Interviewer: How does a binder cover exposed aromatic side chains while also suiting the charged residues around them? That is the problem posed by this largely helical site on an acylphosphatase from Micrococcaceae.

The target sequence is: MGFSRRLRDSGRDNPGWENSVRDNGDIRLSARVFGVVQGVGFRFWTMGKADELALKGVVKNLDDGSVSIEAEGPEQQVQKLLDWLRSENAPGRVERVEETISAADGSFRDFRAR

The starting binder, a nanobody (VHH), is: EVQLVESGGGLVQPGGSLTLSCAASGFTVSEYPVAWYRQAPGKKRELVAGILTSGQEDYADSVKGRFTISRDNAKNSVYLQMNSLRAEDTAVYYCAASRSREVPRPDGLKYWGQGTLVTVSS

A model of the two together, with the target as the first chain:
């Protein structure tokens, strides 16, 4: 018993020895967001939301008018970002979100707009 | 009571520069996201530049490299340095702040200034 009781507390599993066997349990969201999503502050407010959720990653405007998002962190926090993207609270008008979930690789140190 | 007061607008020739100021009272500018928006006649309001509590900045693609947002905590103010101005930059510029420290939503932008007019004309 005992030593790793914190490891069963899902989003509270701290990195250290074993709880990072799946890269510390963090996941990576790769999303493309379509709609009226450029020129409306989407990147700026996405950075603000990601900062609130303590997520790391990047948001970019793409040449086809869509927005690309990469976000890493605990599954619960990543899901909150995804829920926000599909909500009426996201800037502009989000018409479609295409997302892929994978294991985080730890390549981000903060959340930036590019 | 929260107030945002913009100043610094005016008439300027293409290629010129202006510095817009947003003086805040009733809150501390470093504790909330603050953004500059603009609205040209007959157009929708668009974000020009924003600064987060962390100090991270973002810019509309049309102004990157020409405009710089900054924050002066001692004067409780946010600035927009506008260089290389073009006719399409003509608009009323508004300073806006988030209503909530934690949820920067568009419909949560409660605090808006009165606006300052920038006209770029030959």
């Amino acid at each position: 018993m005992g030593f790793s009781r914190r490891l069963r507390d899902s989003g509270r599993d701290n990195p250290g020895w074993e709880n990072s066997v799946r890269d510390n349990g963090d996941i990576r969201l790769s999303a493309r967001v379509f709609g009226v999503v450029q020129g409306v502050g989407f990147r700026f407010w996405t950075m603000g939301k990601a900062d609130e959720l303590a997520l790391k990653g990047v948001v970019k405007n793409l040449d086809d008018g869509s927005v690309s998002i990469e976000a890493e962190g605990p599954e619960q926090q990543v899901q909150k970002l995804l829920d926000w993207l599909r909500s009426e609270n996201a800037p502009g008008r989000v018409e479609r979100v295409e997302e892929t979930i994978s294991a985080a690789d730890g390549s981000f140190r903060d959340f930036r707009a590019r | 009571e929260v107030q945002l007061v913009e100043s610094g607008g005016g008439l300027v020739q293409p290629g010129g520069s202006l510095t817009l100021s947003c003086a805040a009272s009733g809150f501390t500018v470093s504790e909330y996201p603050v953004a500059w928006y603009r609205q040209a006649p007959g157009k929708k309001r668009e974000l020009v530049a924003g600064i987060l509590t962390s100090g991270q900045e973002d810019y509309a693609d049309s102004v990157k490299g020409r405009f710089t947002i900054s924050r002066d905590n001692a004067k409780n103010s946010v600035y927009l340095q506008m260089n290389s101005l073009r006719a399409e930059d003509t608009a009323v510029y508004y300073c806006a702040a988030s209503r909530s420290r934690e949820v920067p939503r568009p419909d949560g932008l409660k605090y808006w200034g009165q606006g300052t007019l920038v006209t770029v004309s030959s």

Designer: Every structure and binding outcome here is a computer prediction, not a measurement. Numbering runs sequentially along each chain, not by an antibody scheme. At the start, binder Pro33, Ala35, Leu47, Leu52 and Asp58 surround target Phe44, while binder Pro33, Tyr37, Ser98 and Leu109 meet target Trp45. Binder Asp58 and Asp61 form salt bridges with target Arg43.

Interviewer: The first trial pairs P33S in CDR1 with G50A in CDR2. What happens?

Designer: P33S/G50A is predicted to bind far more weakly than the start, which stays the running best. Binder Pro33 rests against target Phe44 and Trp45, and binder Gly50 grazes that same Phe44. The variant cannot be placed reliably, so either losing the proline ring or adding a methyl group could be responsible.

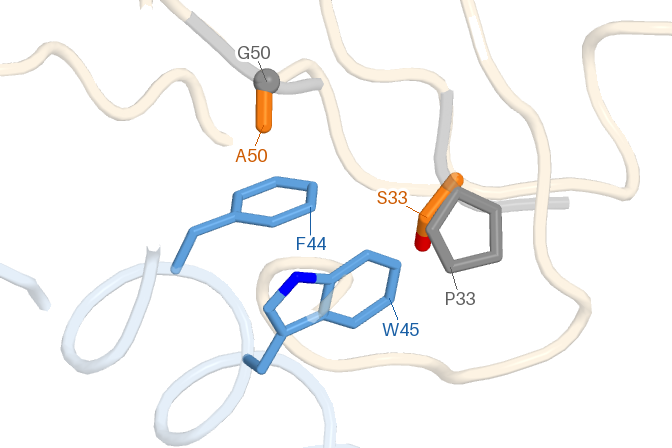
P33S/G50A laid onto the earlier pose beside target Phe44 and Trp45, with old side chains gray, new ones orange and target residues blue. Here and below, any dashes link polar atoms that lie close in one sampled model; some don't hold up in repeat predictions, and the text doesn't count them.

Interviewer: What about R101F/R105H, in CDR3?

Designer: It is predicted to bind more tightly and becomes the running best. Binder Arg101 has no steady partner, whereas Phe101 lies against target Trp45, Gly48, Lys49 and Glu52, its backbone hydrogen-bonding to Trp84. Binder Arg105 only brushes target Asn89, while His105 meets target Pro91 and bonds to the Gly92 backbone. Binder Glu102 also gains a hydrogen bond to target Asn89. The added packing probably helps, though neither mutation can be credited alone.

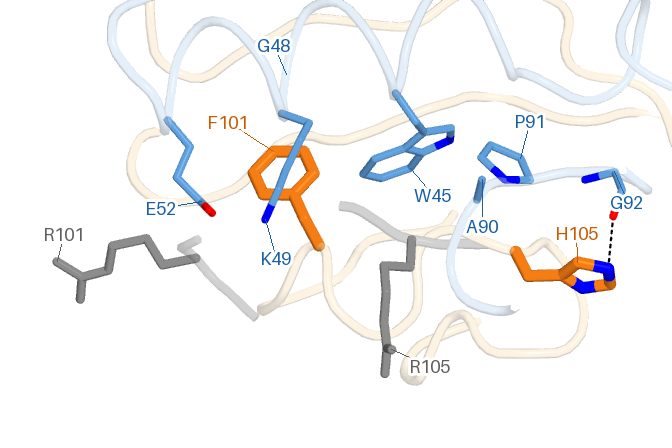
R101F/R105H with target Trp45, Gly48, Lys49, Glu52, Pro91 and Gly92, the old binder laid onto the new pose.

Interviewer: How does P33F/L52T fare, across CDR1 and CDR2?

Designer: The prediction is that it binds more weakly than the running best. Binder Phe33 keeps proline's partners and adds target Gly48, but the shorter Thr52 gives up target Met47 and Gly48, keeping only Phe44. Binder Ser98 and Glu102 also lose their contacts. The larger ring apparently cannot offset these losses, and may cause some.

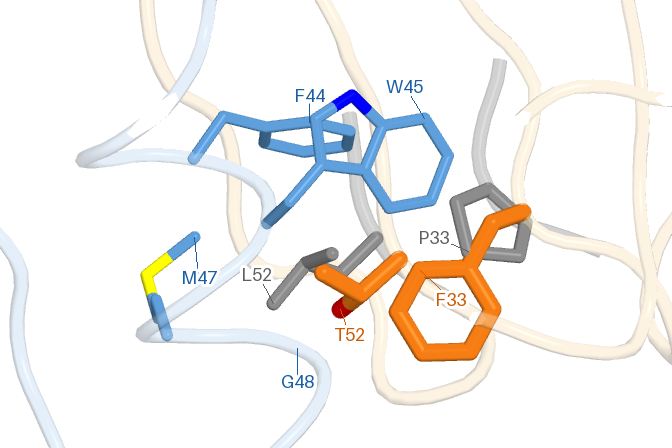
P33F/L52T with target Phe44, Trp45, Met47 and Gly48.

Interviewer: And L52T/E102G?

Designer: That pair is also predicted to bind more weakly. Binder Thr52 trades target Gly48 for a hydrogen bond to Asp51, while binder Gly102 cannot keep glutamate's bond to target Asn89. Despite gains elsewhere, binder Phe101 leaves target Trp45 and Gly48, and binder Asp61 loses its salt bridge. The new contacts seem insufficient compensation.

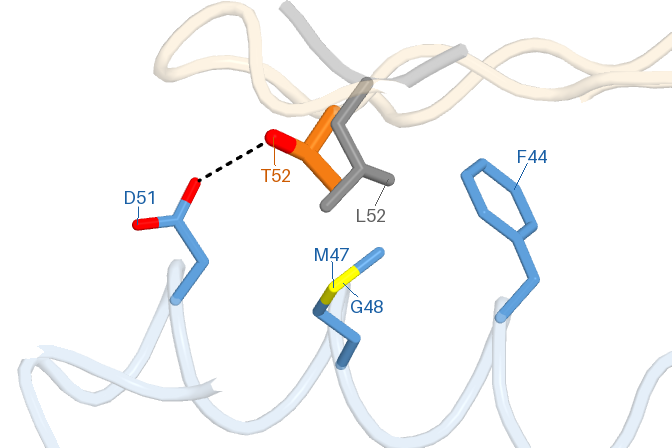
L52T with target Phe44, Met47, Gly48 and Asp51.

Interviewer: What comes of G50Q/S54T, both in CDR2?

Designer: It is predicted to bind much more weakly, and no dependable pose emerges. Beforehand, binder Gly50 and Ser54 only skim target Phe44 and Asp51, respectively. With so little contact to lose, I suspect there is no room for glutamine, though threonine may contribute.

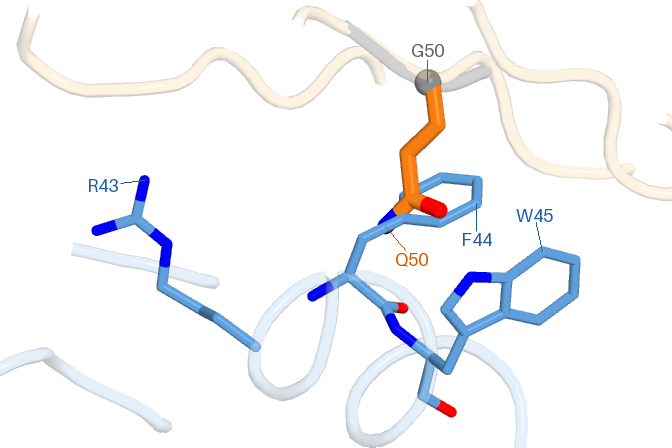
G50Q laid onto the earlier pose near target Arg43, Phe44 and Trp45.

Interviewer: And G50N/P106S, spanning CDR2 and CDR3?

Designer: This variant is expected to bind far more weakly too, with its placement uncertain. Binder Pro106 lightly touches target Val40, Pro91 and Gly92 in the running best. Serine might loosen that loop, while asparagine at binder position 50 might crowd target Phe44.

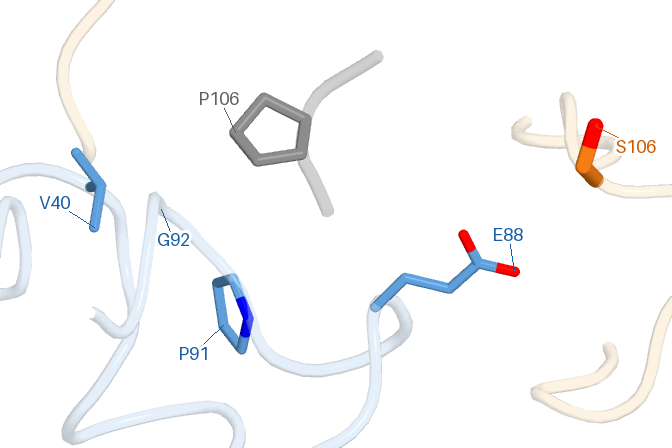
P106S laid onto the earlier pose near target Val40, Glu88, Pro91 and Gly92.

Interviewer: What does D58V/F101Y do in those same loops?

Designer: It is predicted to bind more weakly. Binder Val58 still meets target Phe44 but lacks the charge to pair with Arg43. Binder Tyr101, just a hydroxyl larger than phenylalanine, keeps no steady contact. The binder shifts, and its Leu47, Leu52 and Gln56 each lose a contact. Either mutation could drive that movement.

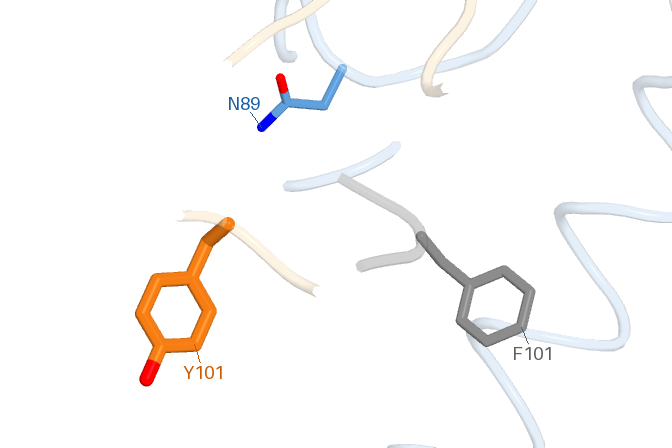
F101Y with target Asn89, the old binder laid onto the new pose.

Interviewer: How about Q56V/F101W, again in CDR2 and CDR3?

Designer: As modelled, it binds more weakly. Binder Val56 stays against target Met47 but cannot make glutamine's hydrogen bond to the target Phe111 backbone. Binder Trp101 retains most of phenylalanine's partners but loses target Lys49, and the salt bridge from binder Asp58 disappears. The bigger ring reaches nothing new, and the lost polar contacts may explain the decline.

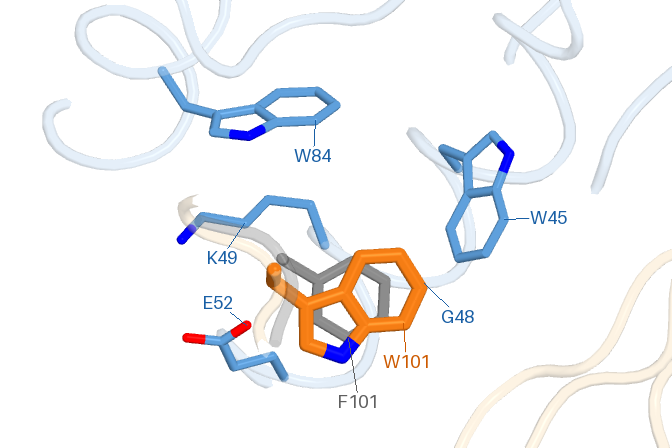
F101W with target Trp45, Gly48, Lys49, Glu52 and Trp84.

Interviewer: What is the result for G50E/L109F?

Designer: It is predicted to bind far more weakly, without a trustworthy pose. Glutamate would put both bulk and charge beside target Phe44. Binder Leu109, in CDR3, normally leans on target Trp45, but this pair cannot tell us whether phenylalanine alone would fit there.

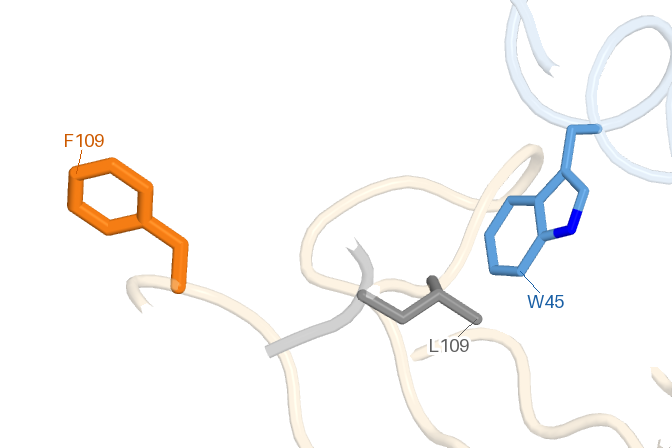
L109F laid onto the earlier pose beside target Trp45.

Interviewer: And the CDR2 pair G50L/L52T?

Designer: Again the design is predicted to bind much more weakly, and its contacts cannot be assigned. Both earlier variants carrying L52T keep a pose, which points toward binder Leu50. Since even a hydrophobic residue fares poorly beside target Phe44, the likely issue is space, or a backbone shape that needs glycine.

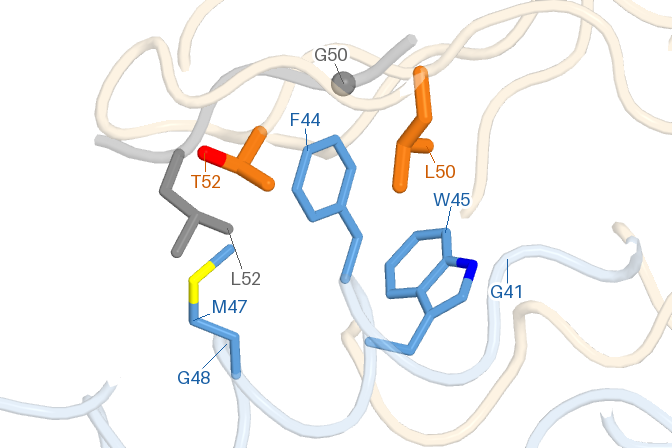
G50L/L52T with target Gly41, Phe44, Trp45, Met47 and Gly48.

Interviewer: S54D/S98D adds an acid to both CDR2 and CDR3. What follows?

Designer: It is expected to bind far more weakly. Binder Asp54 loses serine's faint contact with target Asp51, and binder Asp98 only grazes target Trp45, where serine sits snugly. The pose moves, separating binder Tyr59 and Asp61 from target Arg43. Repulsion between acids and the cost of burying charge against an aromatic ring are both plausible causes.

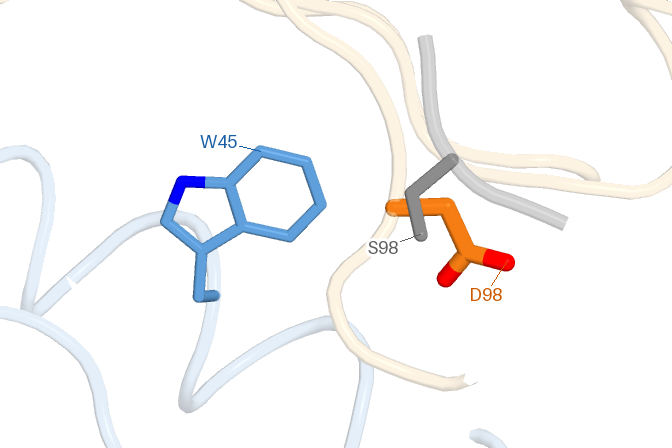
S98D with target Trp45.

Interviewer: What about L52I/Q56N, within CDR2?

Designer: This one is predicted to bind far more tightly and becomes the running best. Binder Ile52 keeps leucine's contacts with target Phe44, Met47 and Gly48 and adds Asp51. Binder Asn56 preserves glutamine's contacts with target Met47 and the Phe111 backbone, adding packing against Arg112 and a hydrogen bond to Asp110. Together they seem to refine the shape while keeping the chemistry, though their separate shares are unknown.

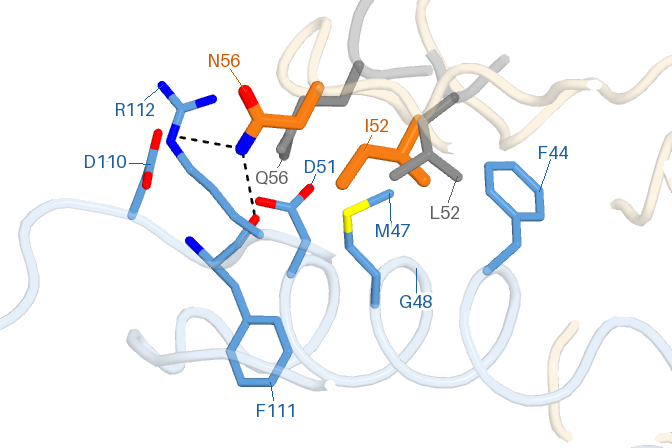
L52I/Q56N with target Phe44, Met47, Gly48, Asp51, Asp110, Phe111 and Arg112.

Interviewer: How does T53R/K110F compare?

Designer: It is predicted to bind about as tightly, so the running best stays. In CDR2, binder Arg53 turns a glancing contact with target Asp51 into a salt bridge. In CDR3, binder Phe110 reaches target Trp45, whereas lysine has no stable partner. The added contacts do not explain the unchanged outcome.

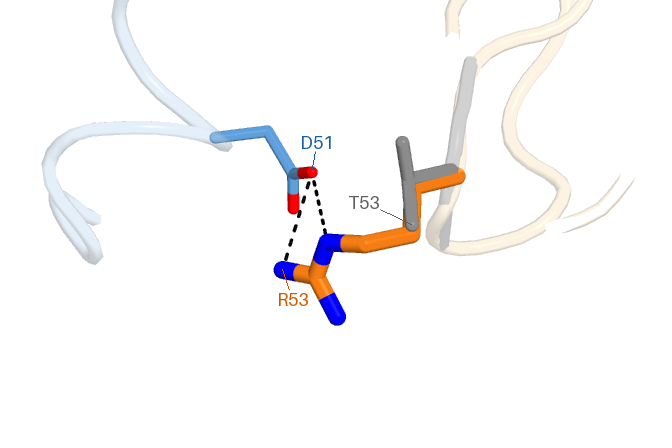
T53R with target Asp51.

Interviewer: And P33A/E102G?

Designer: That design is predicted to bind more weakly. Binder Ala33 hardly reaches target Phe44 and no longer covers Trp45. Binder Glu102, which in the running best pairs with target Lys49 while sitting near the like-charged Glu52, loses both interactions as glycine. Reduced packing, the missing salt bridge or both could matter.

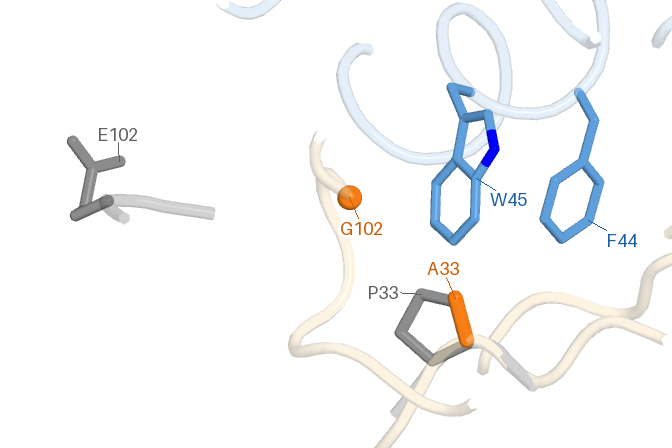
P33A/E102G with target Phe44 and Trp45, the old binder laid onto the new pose.

Interviewer: What if the combination is P33A/G50S?

Designer: Then it is predicted to bind far more weakly, with no reliable placement against target Phe44 and Trp45. Because the previous variant carries P33A and keeps a pose, even a small serine appears hard to accommodate at binder position 50.

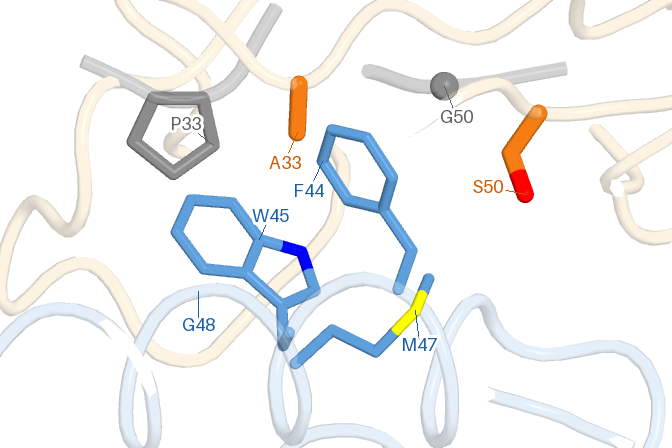
P33A/G50S with target Phe44, Trp45, Met47 and Gly48.

Interviewer: Where does I51L/D58E, in CDR2, come out?

Designer: By the prediction, it binds much more weakly. Binder position 51 just skims target Phe44 with either residue. Binder Glu58 touches target Phe44 and Met47 but loses aspartate's salt bridge to Arg43 and its contact with Ala113. The pose shifts, and binder Asn56 leaves target Asp110 and Arg112. Side-chain length may matter here as well as charge, although I51L could contribute.

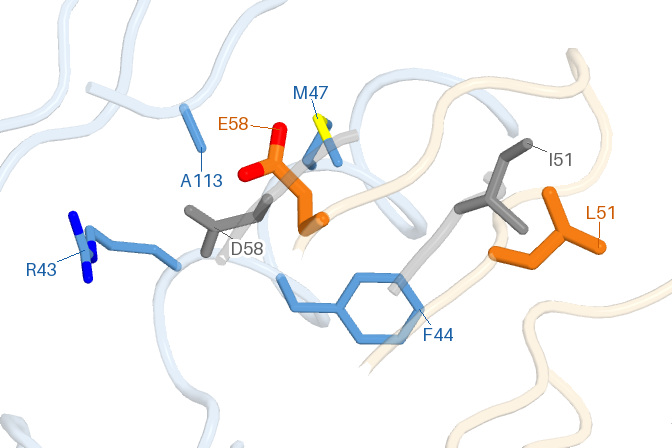
I51L/D58E with target Arg43, Phe44, Met47 and Ala113.

Interviewer: What happens with I52D/S54T?

Designer: It is predicted to bind far more weakly, and the pose is unresolved. Binder Ile52 covers target Phe44, Met47, Gly48 and Asp51, so aspartate would bring a negative charge onto a mostly nonpolar patch beside another acid. The part played by S54T remains unclear.

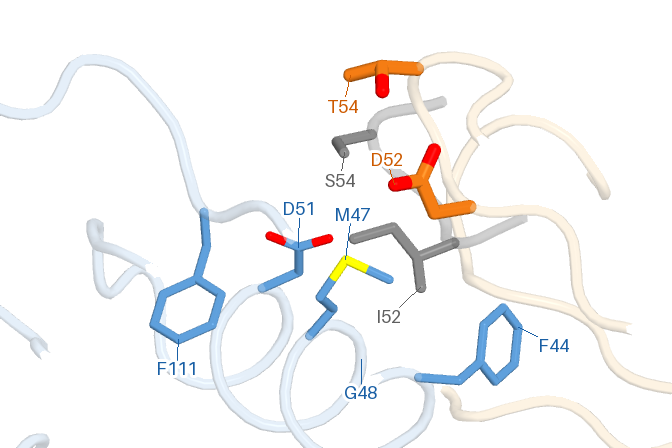
I52D/S54T with target Phe44, Met47, Gly48, Asp51 and Phe111.

Interviewer: And I52D/P104N?

Designer: It too is predicted to bind much more weakly. Binder Asp52 merely brushes target Phe44 and Met47, and binder Asn56 loses its links to target Asp110, Phe111 and Arg112. In CDR3, position 104 grazes target Glu88 and Asn89 either way. With both I52D variants faring poorly, aspartate is the likelier cause.

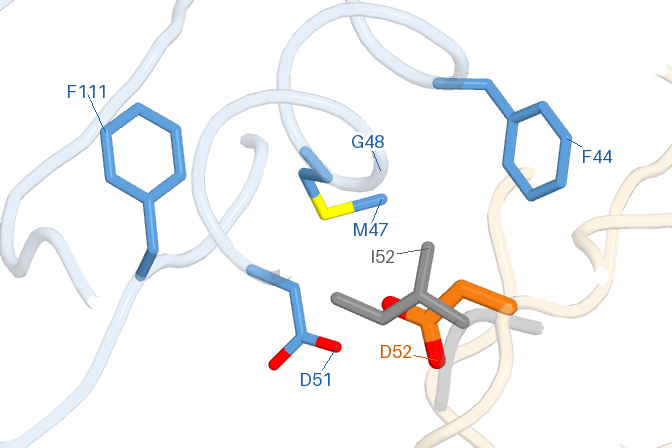
I52D with target Phe44, Met47, Gly48, Asp51 and Phe111.

Interviewer: Which design is best overall?

Designer: The one carrying L52I/Q56N/R101F/R105H, which is predicted to bind far more tightly than the start and has a confidently modelled interface.

Its sequence is: EVQLVESGGGLVQPGGSLTLSCAASGFTVSEYPVAWYRQAPGKKRELVAGIITSGNEDYADSVKGRFTISRDNAKNSVYLQMNSLRAEDTAVYYCAASRSFEVPHPDGLKYWGQGTLVTVSS

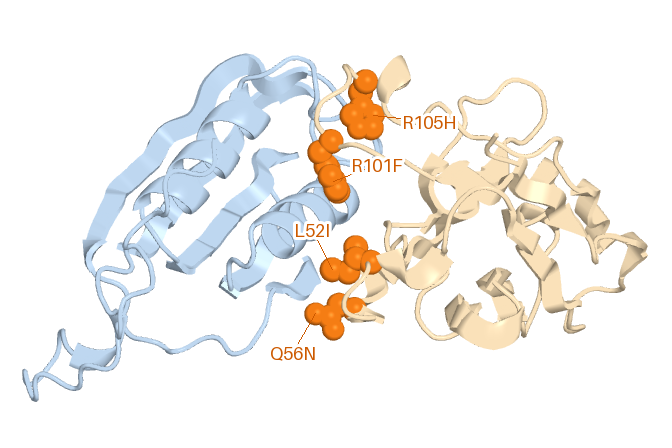
The whole final complex, with the target pale blue, the binder pale orange and the L52I/Q56N/R101F/R105H side chains as orange spheres.

Interviewer: So what does this target want from a binder?

Designer: The predictions favor close, mostly nonpolar packing along the helix bearing target Phe44 and Trp45. The binder supplies it through Pro33, the aliphatic Leu47, Ile52 and Leu109, and the plain aromatic ring of Phe101. Its Tyr37 and small, neutral Ser98 also meet target Trp45, while its His105 rests on target Pro91.

Around that core, they favor polar side chains of suitable reach: binder Asn56 for target Asp110 and the Phe111 backbone, binder Asp58 for target Arg43, and binder Glu102 for target Lys49.

Since the mutations come in pairs, preferences at single positions are inferences. The most consistent is to keep binder Gly50, as every variant replacing it is predicted to bind far more weakly. The predictions also argue against threonine or aspartate at binder position 52, against replacing Pro33 or Asp58, and against adding acids at 54 and 98 together.